# Mutating a minibinder against a BFN domain-containing protein

Our target was a BFN domain-containing protein, possibly just one domain of it.

Target sequence: MIQVEVAFISVDANIGTPIVFLRETNGDPRRMLPIWIGQAEALAIQLKLKDEEPPRPMTHDLLKNIIETLSAKVEAIHVHSIKEETFLAEIHLQVNKEILKVDSRPSDAIALSLRFDVPIYVTEELIEQSGFSEEELKESEEKQQPNTLADLDEDTLAEYEV

Starting minibinder: SLMERVARRQGRLVRLVGEEVGLSELHDSLPFRLMARMARRRLRRLAARPGETEEELIRDTFEDFRIYLVMVLRGKMSPAEARRIVERVMAQ

This is the structural model for those sequences.
């Protein structure tokens, strides 16, 4: 398991699908794991990142209150695999002397980790498979030479054979 | 080259998906640019391993591509709808 932190959330102007970026806490270069999330979850994460109070209690604040009312604690979250086109996470709860593992969407688990101020872990396999450096991210935000996927158009594609 | 053939096919599939869902600039979006880079990097790593056939590399690369493409579309539609569109386009 590799410890990561929430670096930022990006929303693409064309699609509008939010991406949360998880950055390794150690290393050089540091890798980042992008996770596509929903808008409501992105808002929950973003408000906590900016230390802003919503005008009304949000779902993740309610979840924290319920967990605490049951005298439990979040110990950590783990983002561990991809199955059925979905990133999978676990919330590790301490209840008395036991650790209970609850399946979760990464977005919800991340939102809770920020509210409990606990570590986020990802598997080595996952960040190796799906992670990239900040330099690679900058290159993806810029239009590159025609040999990038983002720059391929019908005229360019006609030059390549199958 | 193998990398060029994969990149061109990925680009065509993204355009077809964009046309299907009404997002004409889907191929130029950050989510898809990241996805394409991740898939090509994985292809390079797998190709460096001994014993992999070209057919296996292509299959694995496009399975990764399918998975990520569905993940991106699920931000705008149901998972079932996203899978149906991607599977239909990739069967072409």
């Amino acid at each position: 398991m590799i410890q990561v932190e929430v670096a930022f959330i990006s929303v693409d102007a064309n699609i509008g699908t939010p991406i949360v970026f998880l950055r390794e806490t150690n290393g050089d270069p540091r890798r980042m794991l992008p996770i596509w999330i929903g808008q409501a979850e992105a808002l929950a994460i973003q408000l906590k990142l900016k230390d802003e109070e919503p005008p009304r209690p949000m779902t993740h604040d309610l979840l924290k209150n319920i967990i605490e009312t049951l005298s439990a604690k979040v110990e950590a979250i783990h983002v561990h695999s991809i199955k059925e086109e979905t990133f999978l996470a676990e919330i590790h709860l301490q209840v008395n002397k036991e650790i209970l593992k609850v399946d979760s969407r990464p977005s919800d688990a991340i939102a809770l980790s920020l509210r409990f101020d606990v570590p986020i872990y990802v598997t080595e396999e996952l960040i190796e498979q799906s992670g990239f450096s900040e330099e690679e991210l900058k290159e993806s935000e810029e239009k590159q030479q025609p040999n990038t996927l983002a720059d391929l158009d019908e005229d360019t594609l006609a030059e390549y054979e199958v | 080259s193998l990398m060029e053939r994969v990149a061109r096919r990925q680009g065509r599939l993204v355009r077809l998906v964009g046309e299907e869902v009404g997002l004409s600039e889907l191929h130029d979006s950050l989510p898809f640019r990241l996805m394409a880079r991740m898939a090509r990097r994985r292809l390079r790593r797998l190709a460096a391993r001994p014993g992999e056939t070209e057919e296996e590399l292509i299959r694995d690369t496009f399975e990764d591509f399918r998975i990520y493409l569905v993940m991106v579309l699920r931000g705008k539609m149901s998972p079932a709808e996203a899978r149906r569109i991607v599977e239909r386009v990739m069967a072409q």

Nothing was measured in a lab: every structure and outcome you will meet came from computational prediction.

## L34K

Predicted binding strength for the L34K design was lower than for the starting design. Leu34, on the binder's second helix, had rested against the target's Phe21, Phe132 and Leu137. With lysine there, the binder could not be placed reliably. Presumably this greasy patch offered nothing to pay for burying a charge, and we kept the leucine.

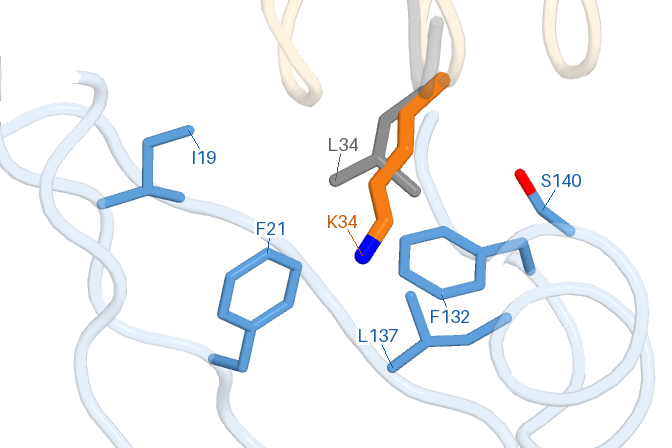
L34K near the target's Ile19, Phe21, Phe132 and Leu137, with the old side chain in gray, the new one in orange and target residues in blue. Dashes in these pictures mark polar contacts in a single prediction; a bond that most other predictions lack is treated as absent in the text.

## E25H

In the presence of E25H, predicted binding appeared essentially unaffected. The binder's Glu25 sat in a loop and only grazed the target's Asn14, so there was probably little to lose. The histidine design's placement was uncertain, however, so we could not say what the new ring did. Glu25 stayed.

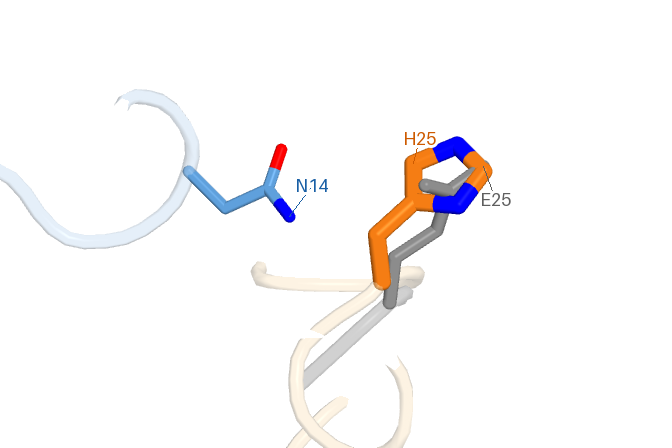
E25H beside the target's Asn14.

## Y68R

Relative to the best design so far, Y68R made the predicted interaction stronger, and we carried it forward. Tyr68, on the binder's third helix, had hydrogen-bonded to the target's Ser130. Arginine did the same, while the binder's Lys76 stopped packing against the target's Ile15. Those contacts don't explain the gain, though a flexible, positive side chain may suit this acidic target.

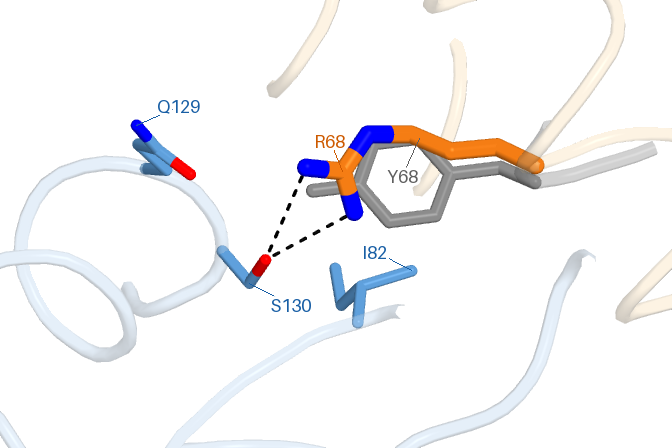
Y68R with the target's Ile82, Gln129 and Ser130.

## R41Y

R41Y appeared detrimental to predicted binding. Arg41, on the binder's second helix, had formed a salt bridge with the target's Glu136 and hydrogen bonds to the backbone of Gln129 and Gly131. Tyrosine cannot supply that charge, which may have mattered here, although the model gave no dependable arrangement to inspect. We set this design aside.

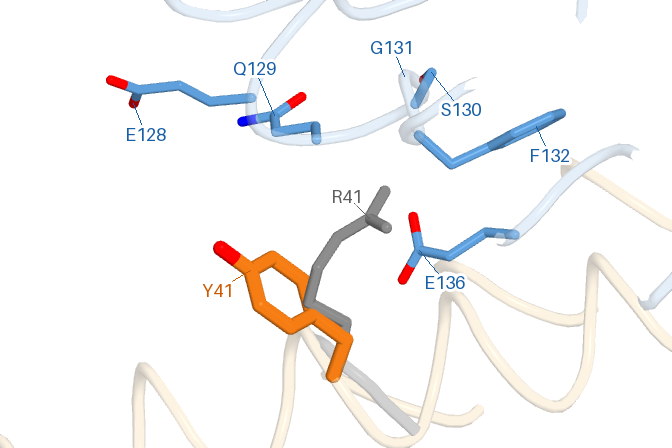
R41Y laid onto the earlier design's pose, near the target's Gln129, Gly131, Phe132 and Glu136.

## R41Y and R42K

Predicted binding strength with R41Y and R42K together was higher than for the best design so far, and both were kept. The binder shifted, and Tyr41 traded the arginine's polar bonds for packing against the target's Arg31, Gly131, Phe132, Ser133 and Glu136. Next door, the binder's Arg42 had made no lasting contact, but Lys42 lay against the target's Gln129 and hydrogen-bonded to its backbone. The binder's Leu30 and Leu34 also reached the target's Ile19, while Leu30 and Arg33 left its Ser140.

So the same tyrosine fared differently with a different neighbor. Perhaps lysine took over the grip on Gln129 and let the ring settle. We never saw R42K alone, so the lesson belongs to the pair.

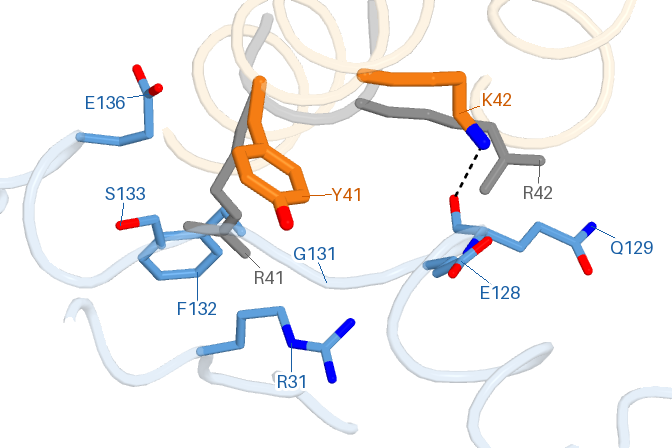
R41Y and R42K, with the old binder laid onto the new pose, near the target's Arg31, Gln129, Phe132 and Glu136.

## I67M and R68P

With I67M and R68P, predicted binding appeared greatly diminished, and we kept neither. On the binder's third helix, Ile67 had leaned on the target's Ile82 and Glu85. Arg68 by now hydrogen-bonded to the backbone of the target's Pro34 and Ser130 and packed against Pro34, Trp36 and Phe87. No trustworthy complex emerged after the change. Proline cannot donate those bonds and tends to break helices, making it the likelier culprit, but methionine was not tested separately.

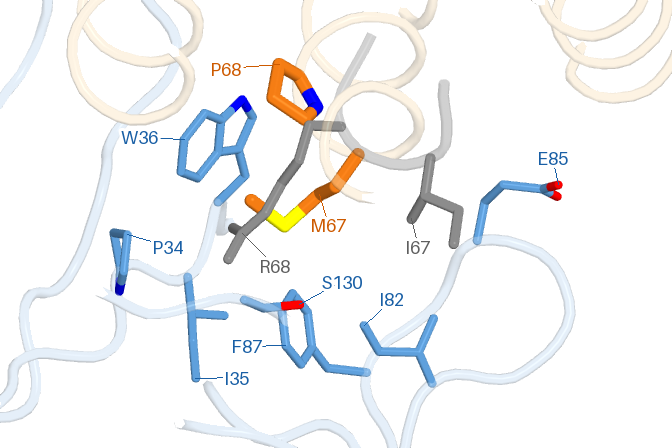
R68P and I67M laid onto the earlier design's pose, near the target's Pro34, Trp36, Ile82, Glu85, Phe87 and Ser130.

## M3R

Relative to the best design so far, M3R strengthened the predicted interaction, so it was retained. Yet neither methionine nor arginine at this spot on the binder's first helix touched the target consistently. Elsewhere, the binder's Leu30 gained the target's Leu152 and Tyr160, and Lys42 lost its packing on Gln129. Long-range attraction to an acidic target was conceivable, but no direct contact explained the result.

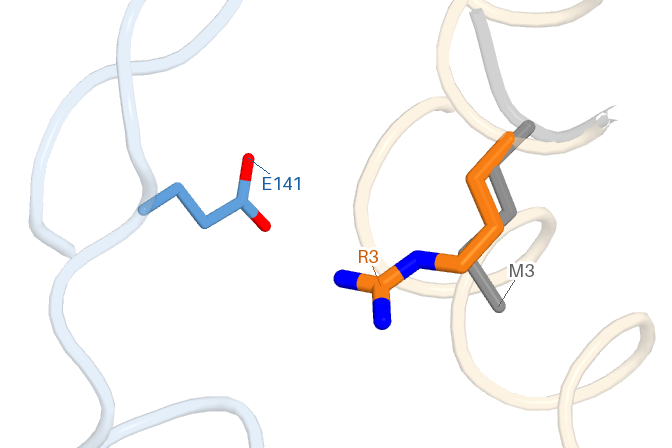
M3R with the target's Glu141.

## S29Q

S29Q was predicted to be detrimental to binding. The binder's Ser29, in the loop before the second helix, had nestled against the target's Ile15. Glutamine instead reached Asp12 and Asn14, hydrogen-bonding to the latter, and the binder's Lys76 bonded to that asparagine's backbone.

That sounds attractive, but the binder moved. Its Leu30 left the target's Ser10, and its Arg33 and Arg37 lost hydrogen bonds to the target's Tyr160 and Ala150 backbone. The new bonds apparently did not cover the cost, and serine stayed.

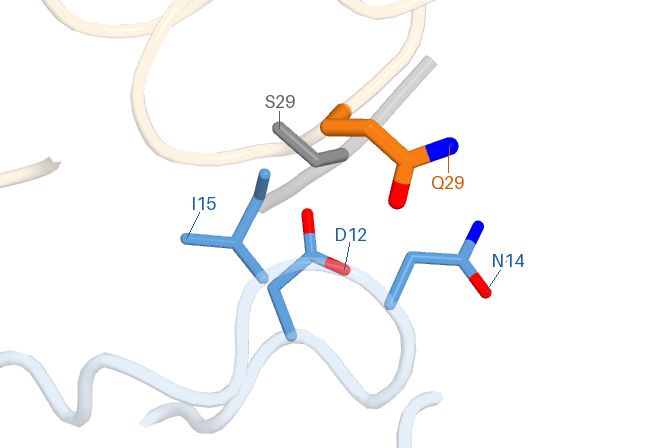
S29Q beside the target's Asp12, Asn14 and Ile15.

## L34I and D64L

Predicted binding strength for the design with L34I and D64L fell below that of the best design so far. The binder's Leu34 had contacted the target's Ile19, Phe21, Pro34, Trp36 and Phe132; isoleucine, branching closer to the backbone, missed Ile19 and Phe132. On the binder's third helix, Asp64 had hydrogen-bonded to the target's Ser130, whereas leucine merely brushed Gln129 and Ser130. The binder's Leu30 and Arg33 also lost packing on the target's C-terminal stretch. Either mutation could have been responsible, and both were dropped.

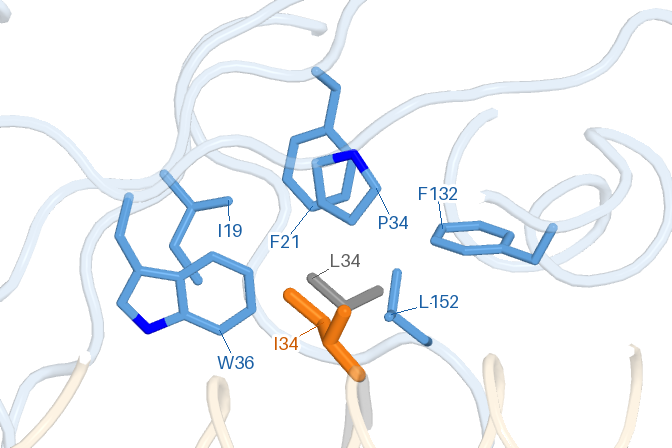
L34I among the target's Ile19, Phe21, Pro34, Trp36 and Phe132.

## L23R

In the presence of L23R, modelled binding appeared diminished. The binder's loop residue Leu23 had hardly reached the target's Ile15, and arginine made a hydrogen bond to the backbone of Asn14. But the binder shifted, and although its Lys42 regained packing on the target's Gln129, its Leu30 lost Ser10, Leu152 and Leu157. As with S29Q, reaching for Asn14 may have unseated more valuable packing. We kept Leu23.

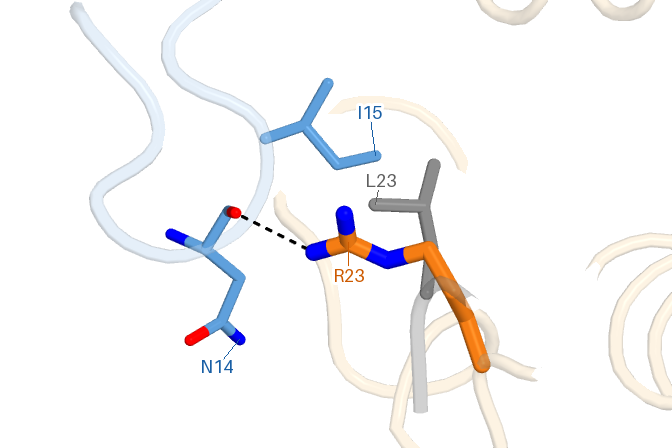
L23R next to the target's Asn14 and Ile15.

## A36L

Relative to the best design so far, A36L made the predicted interaction neither stronger nor weaker. Ala36, on the binder's second helix, had skimmed the target's Thr148 and Leu149, while the larger leucine packed against Leu152. The binder repositioned, bringing its Tyr41 against the target's Arg31 but taking its Leu30 off Ser10, Leu152 and Leu157. It looked like an even trade, and alanine remained.

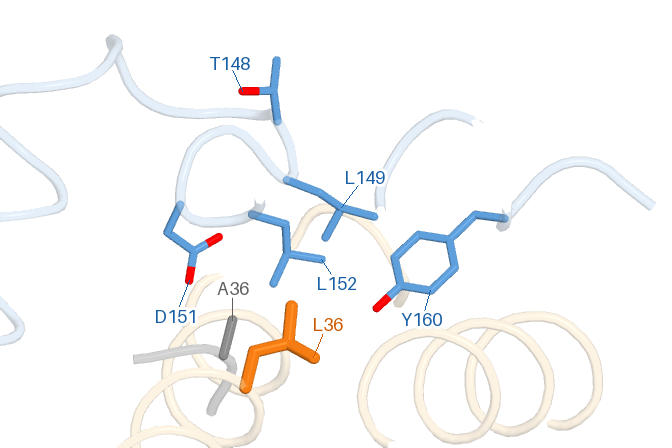
A36L near the target's Thr148, Leu149 and Leu152.

## M38Q

M38Q appeared severely detrimental to predicted binding. Met38, one turn beyond Leu34 on the binder's second helix, had fitted against the target's Pro34, Ser130 and Phe132. With glutamine, the model found no convincing way to dock the binder. The side chains are similar in size, so the likely trouble was a polar amide between a proline and an aromatic ring. Methionine stayed.

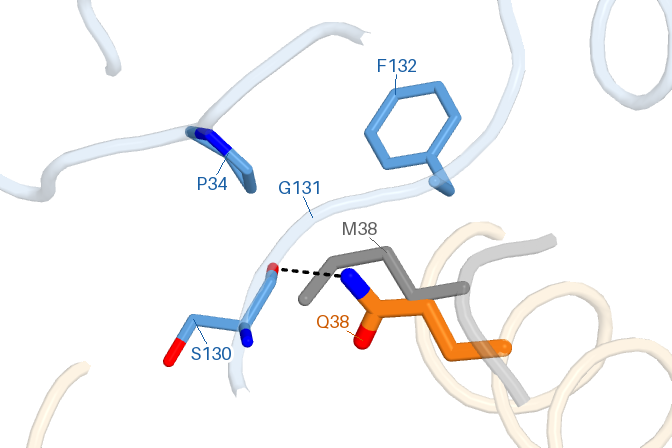
M38Q with the target's Pro34, Ser130 and Phe132.

## L46Q and L57A

Predicted binding strength with L46Q and L57A exceeded that of the best design so far, and we adopted both. These positions, on the binder's second and third helices respectively, had no persistent target contact before or after. Replacing the leucines might have adjusted how the helices sat together, but the contacts offered no explanation, and neither mutation could be credited alone.

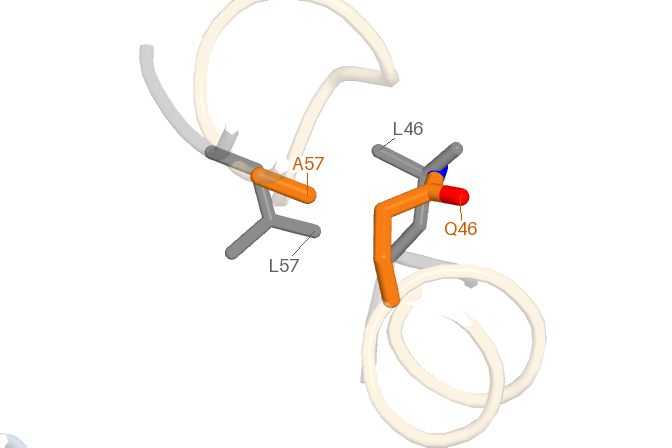
L46Q and L57A, with no target residue close enough to be drawn.

## R37Y and R68M

With R37Y and R68M, predicted binding appeared sharply diminished. The binder's Arg37 had hydrogen-bonded to the backbone of the target's Glu136 and Ala150 and rested on Leu152. Its Arg68 had bonded to the backbone of the target's Pro34 and Ser130, while lying against Trp36 and Phe87. The mutated binder had no reliable placement. Arginine can donate hydrogen bonds in several directions, which neither replacement could match, though we could not divide the blame. Both arginines stayed.

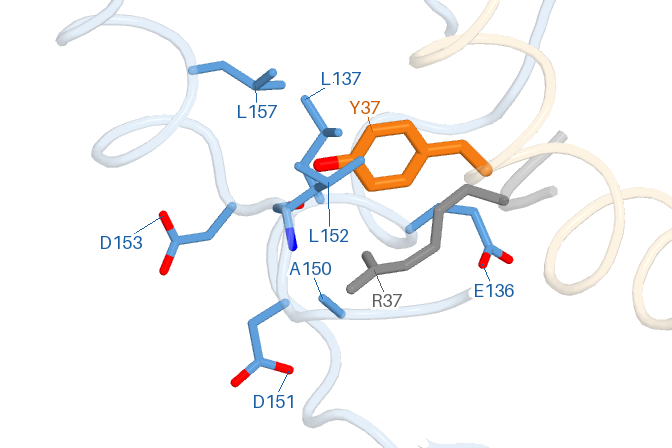
R37Y laid onto the earlier design's pose, near the target's Glu136, Ala150 and Leu152.

## M38K and M71H

Relative to the best design so far, M38K with M71H made the predicted interaction much weaker, and we discarded the pair. The binder's Met38 had packed against the target's Pro34 and Phe132, and its Met71, on the third helix, against Trp36, Glu85, Thr86 and Phe87. Afterward, the docking was too uncertain to read. Both mutations put polar groups beside aromatic surfaces. Lysine fitted the pattern of M38Q, leaving histidine's own effect unknown.

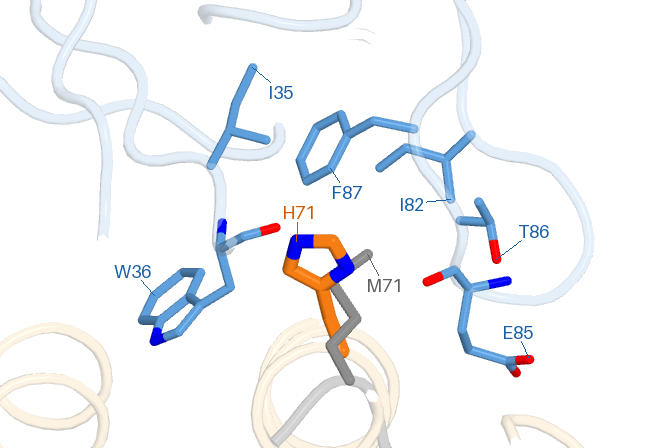
M71H near the target's Trp36, Glu85, Thr86 and Phe87.

## R33Y and R74L

R33Y with R74L was predicted to be highly detrimental to binding. Arg33, on the binder's second helix, had lain against the target's Leu152. Arg74, on the third, had hydrogen-bonded to the target's Thr86 and the backbone of Glu85. No credible complex was obtained with the pair. Leucine's side chain cannot make those bonds, and both mutations removed positive charge facing an acidic partner, so either may have hurt. We kept neither.

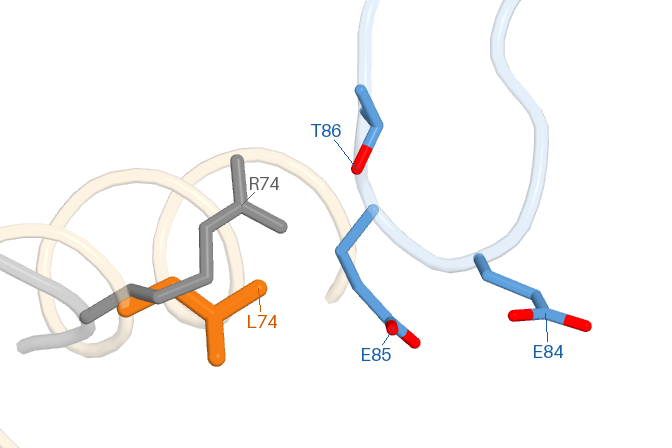
R74L laid onto the earlier design's pose, beside the target's Glu84, Glu85 and Thr86.

## R3M and M71Y

Predicted binding strength with R3M and M71Y was far lower than for the best design so far. R3M undid an earlier gain, at a binder position that had no steady hold on the target. M71Y put a rigid ring where the binder's methionine had fitted against the target's Trp36, Glu85, Thr86 and Phe87. Crowding was plausible, but the placement was unreliable and the reversal probably contributed too. Neither was kept.

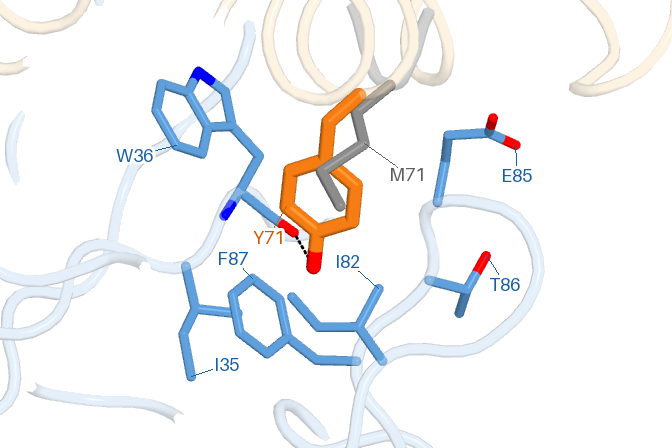
M71Y near the target's Trp36, Glu85, Thr86 and Phe87.

## What this target wants from a binder

The best design overall carried M3R, R41Y, R42K, L46Q, L57A and Y68R. It was predicted to bind far better than the starting design, with a confidently modelled interface.

Final sequence: SLRERVARRQGRLVRLVGEEVGLSELHDSLPFRLMARMARYKLRRQAARPGETEEEAIRDTFEDFRIRLVMVLRGKMSPAEARRIVERVMAQ

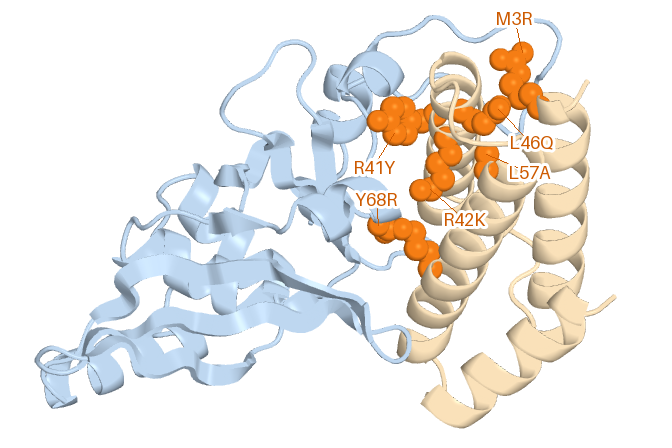
The final complex, with the target in pale blue, the binder in pale orange and side chains that differ from the start as orange spheres.

So what should you take away? The predictions favored a hydrophobic stripe along the binder's second helix: Leu30 against the target's Ile19, Leu152 and Tyr160, Leu34 against Ile19, Phe21 and Phe132, and Met38 against Pro34 and Phe132. On the third helix, flexible Met71 covered the target's Trp36 and Phe87, although its replacements were only tested alongside other mutations.

Around that core, they favored long, positive hydrogen-bond donors. The binder's Arg37, Arg68 and Arg74 held the target's backbone, and its Arg40, Arg44, Arg45, Arg49, Arg66 and Arg83 paired with target glutamates. The binder's Asp64 bonded to the target's Ser130, and Tyr41 was favored when Lys42 accompanied it.

The predictions argued against charged or polar side chains at binder positions 34 and 38 and, less directly, against replacing Met71 or the backbone-binding arginines. They also disfavored loop mutations that reached for the target's Asn14 at the expense of Leu30's packing.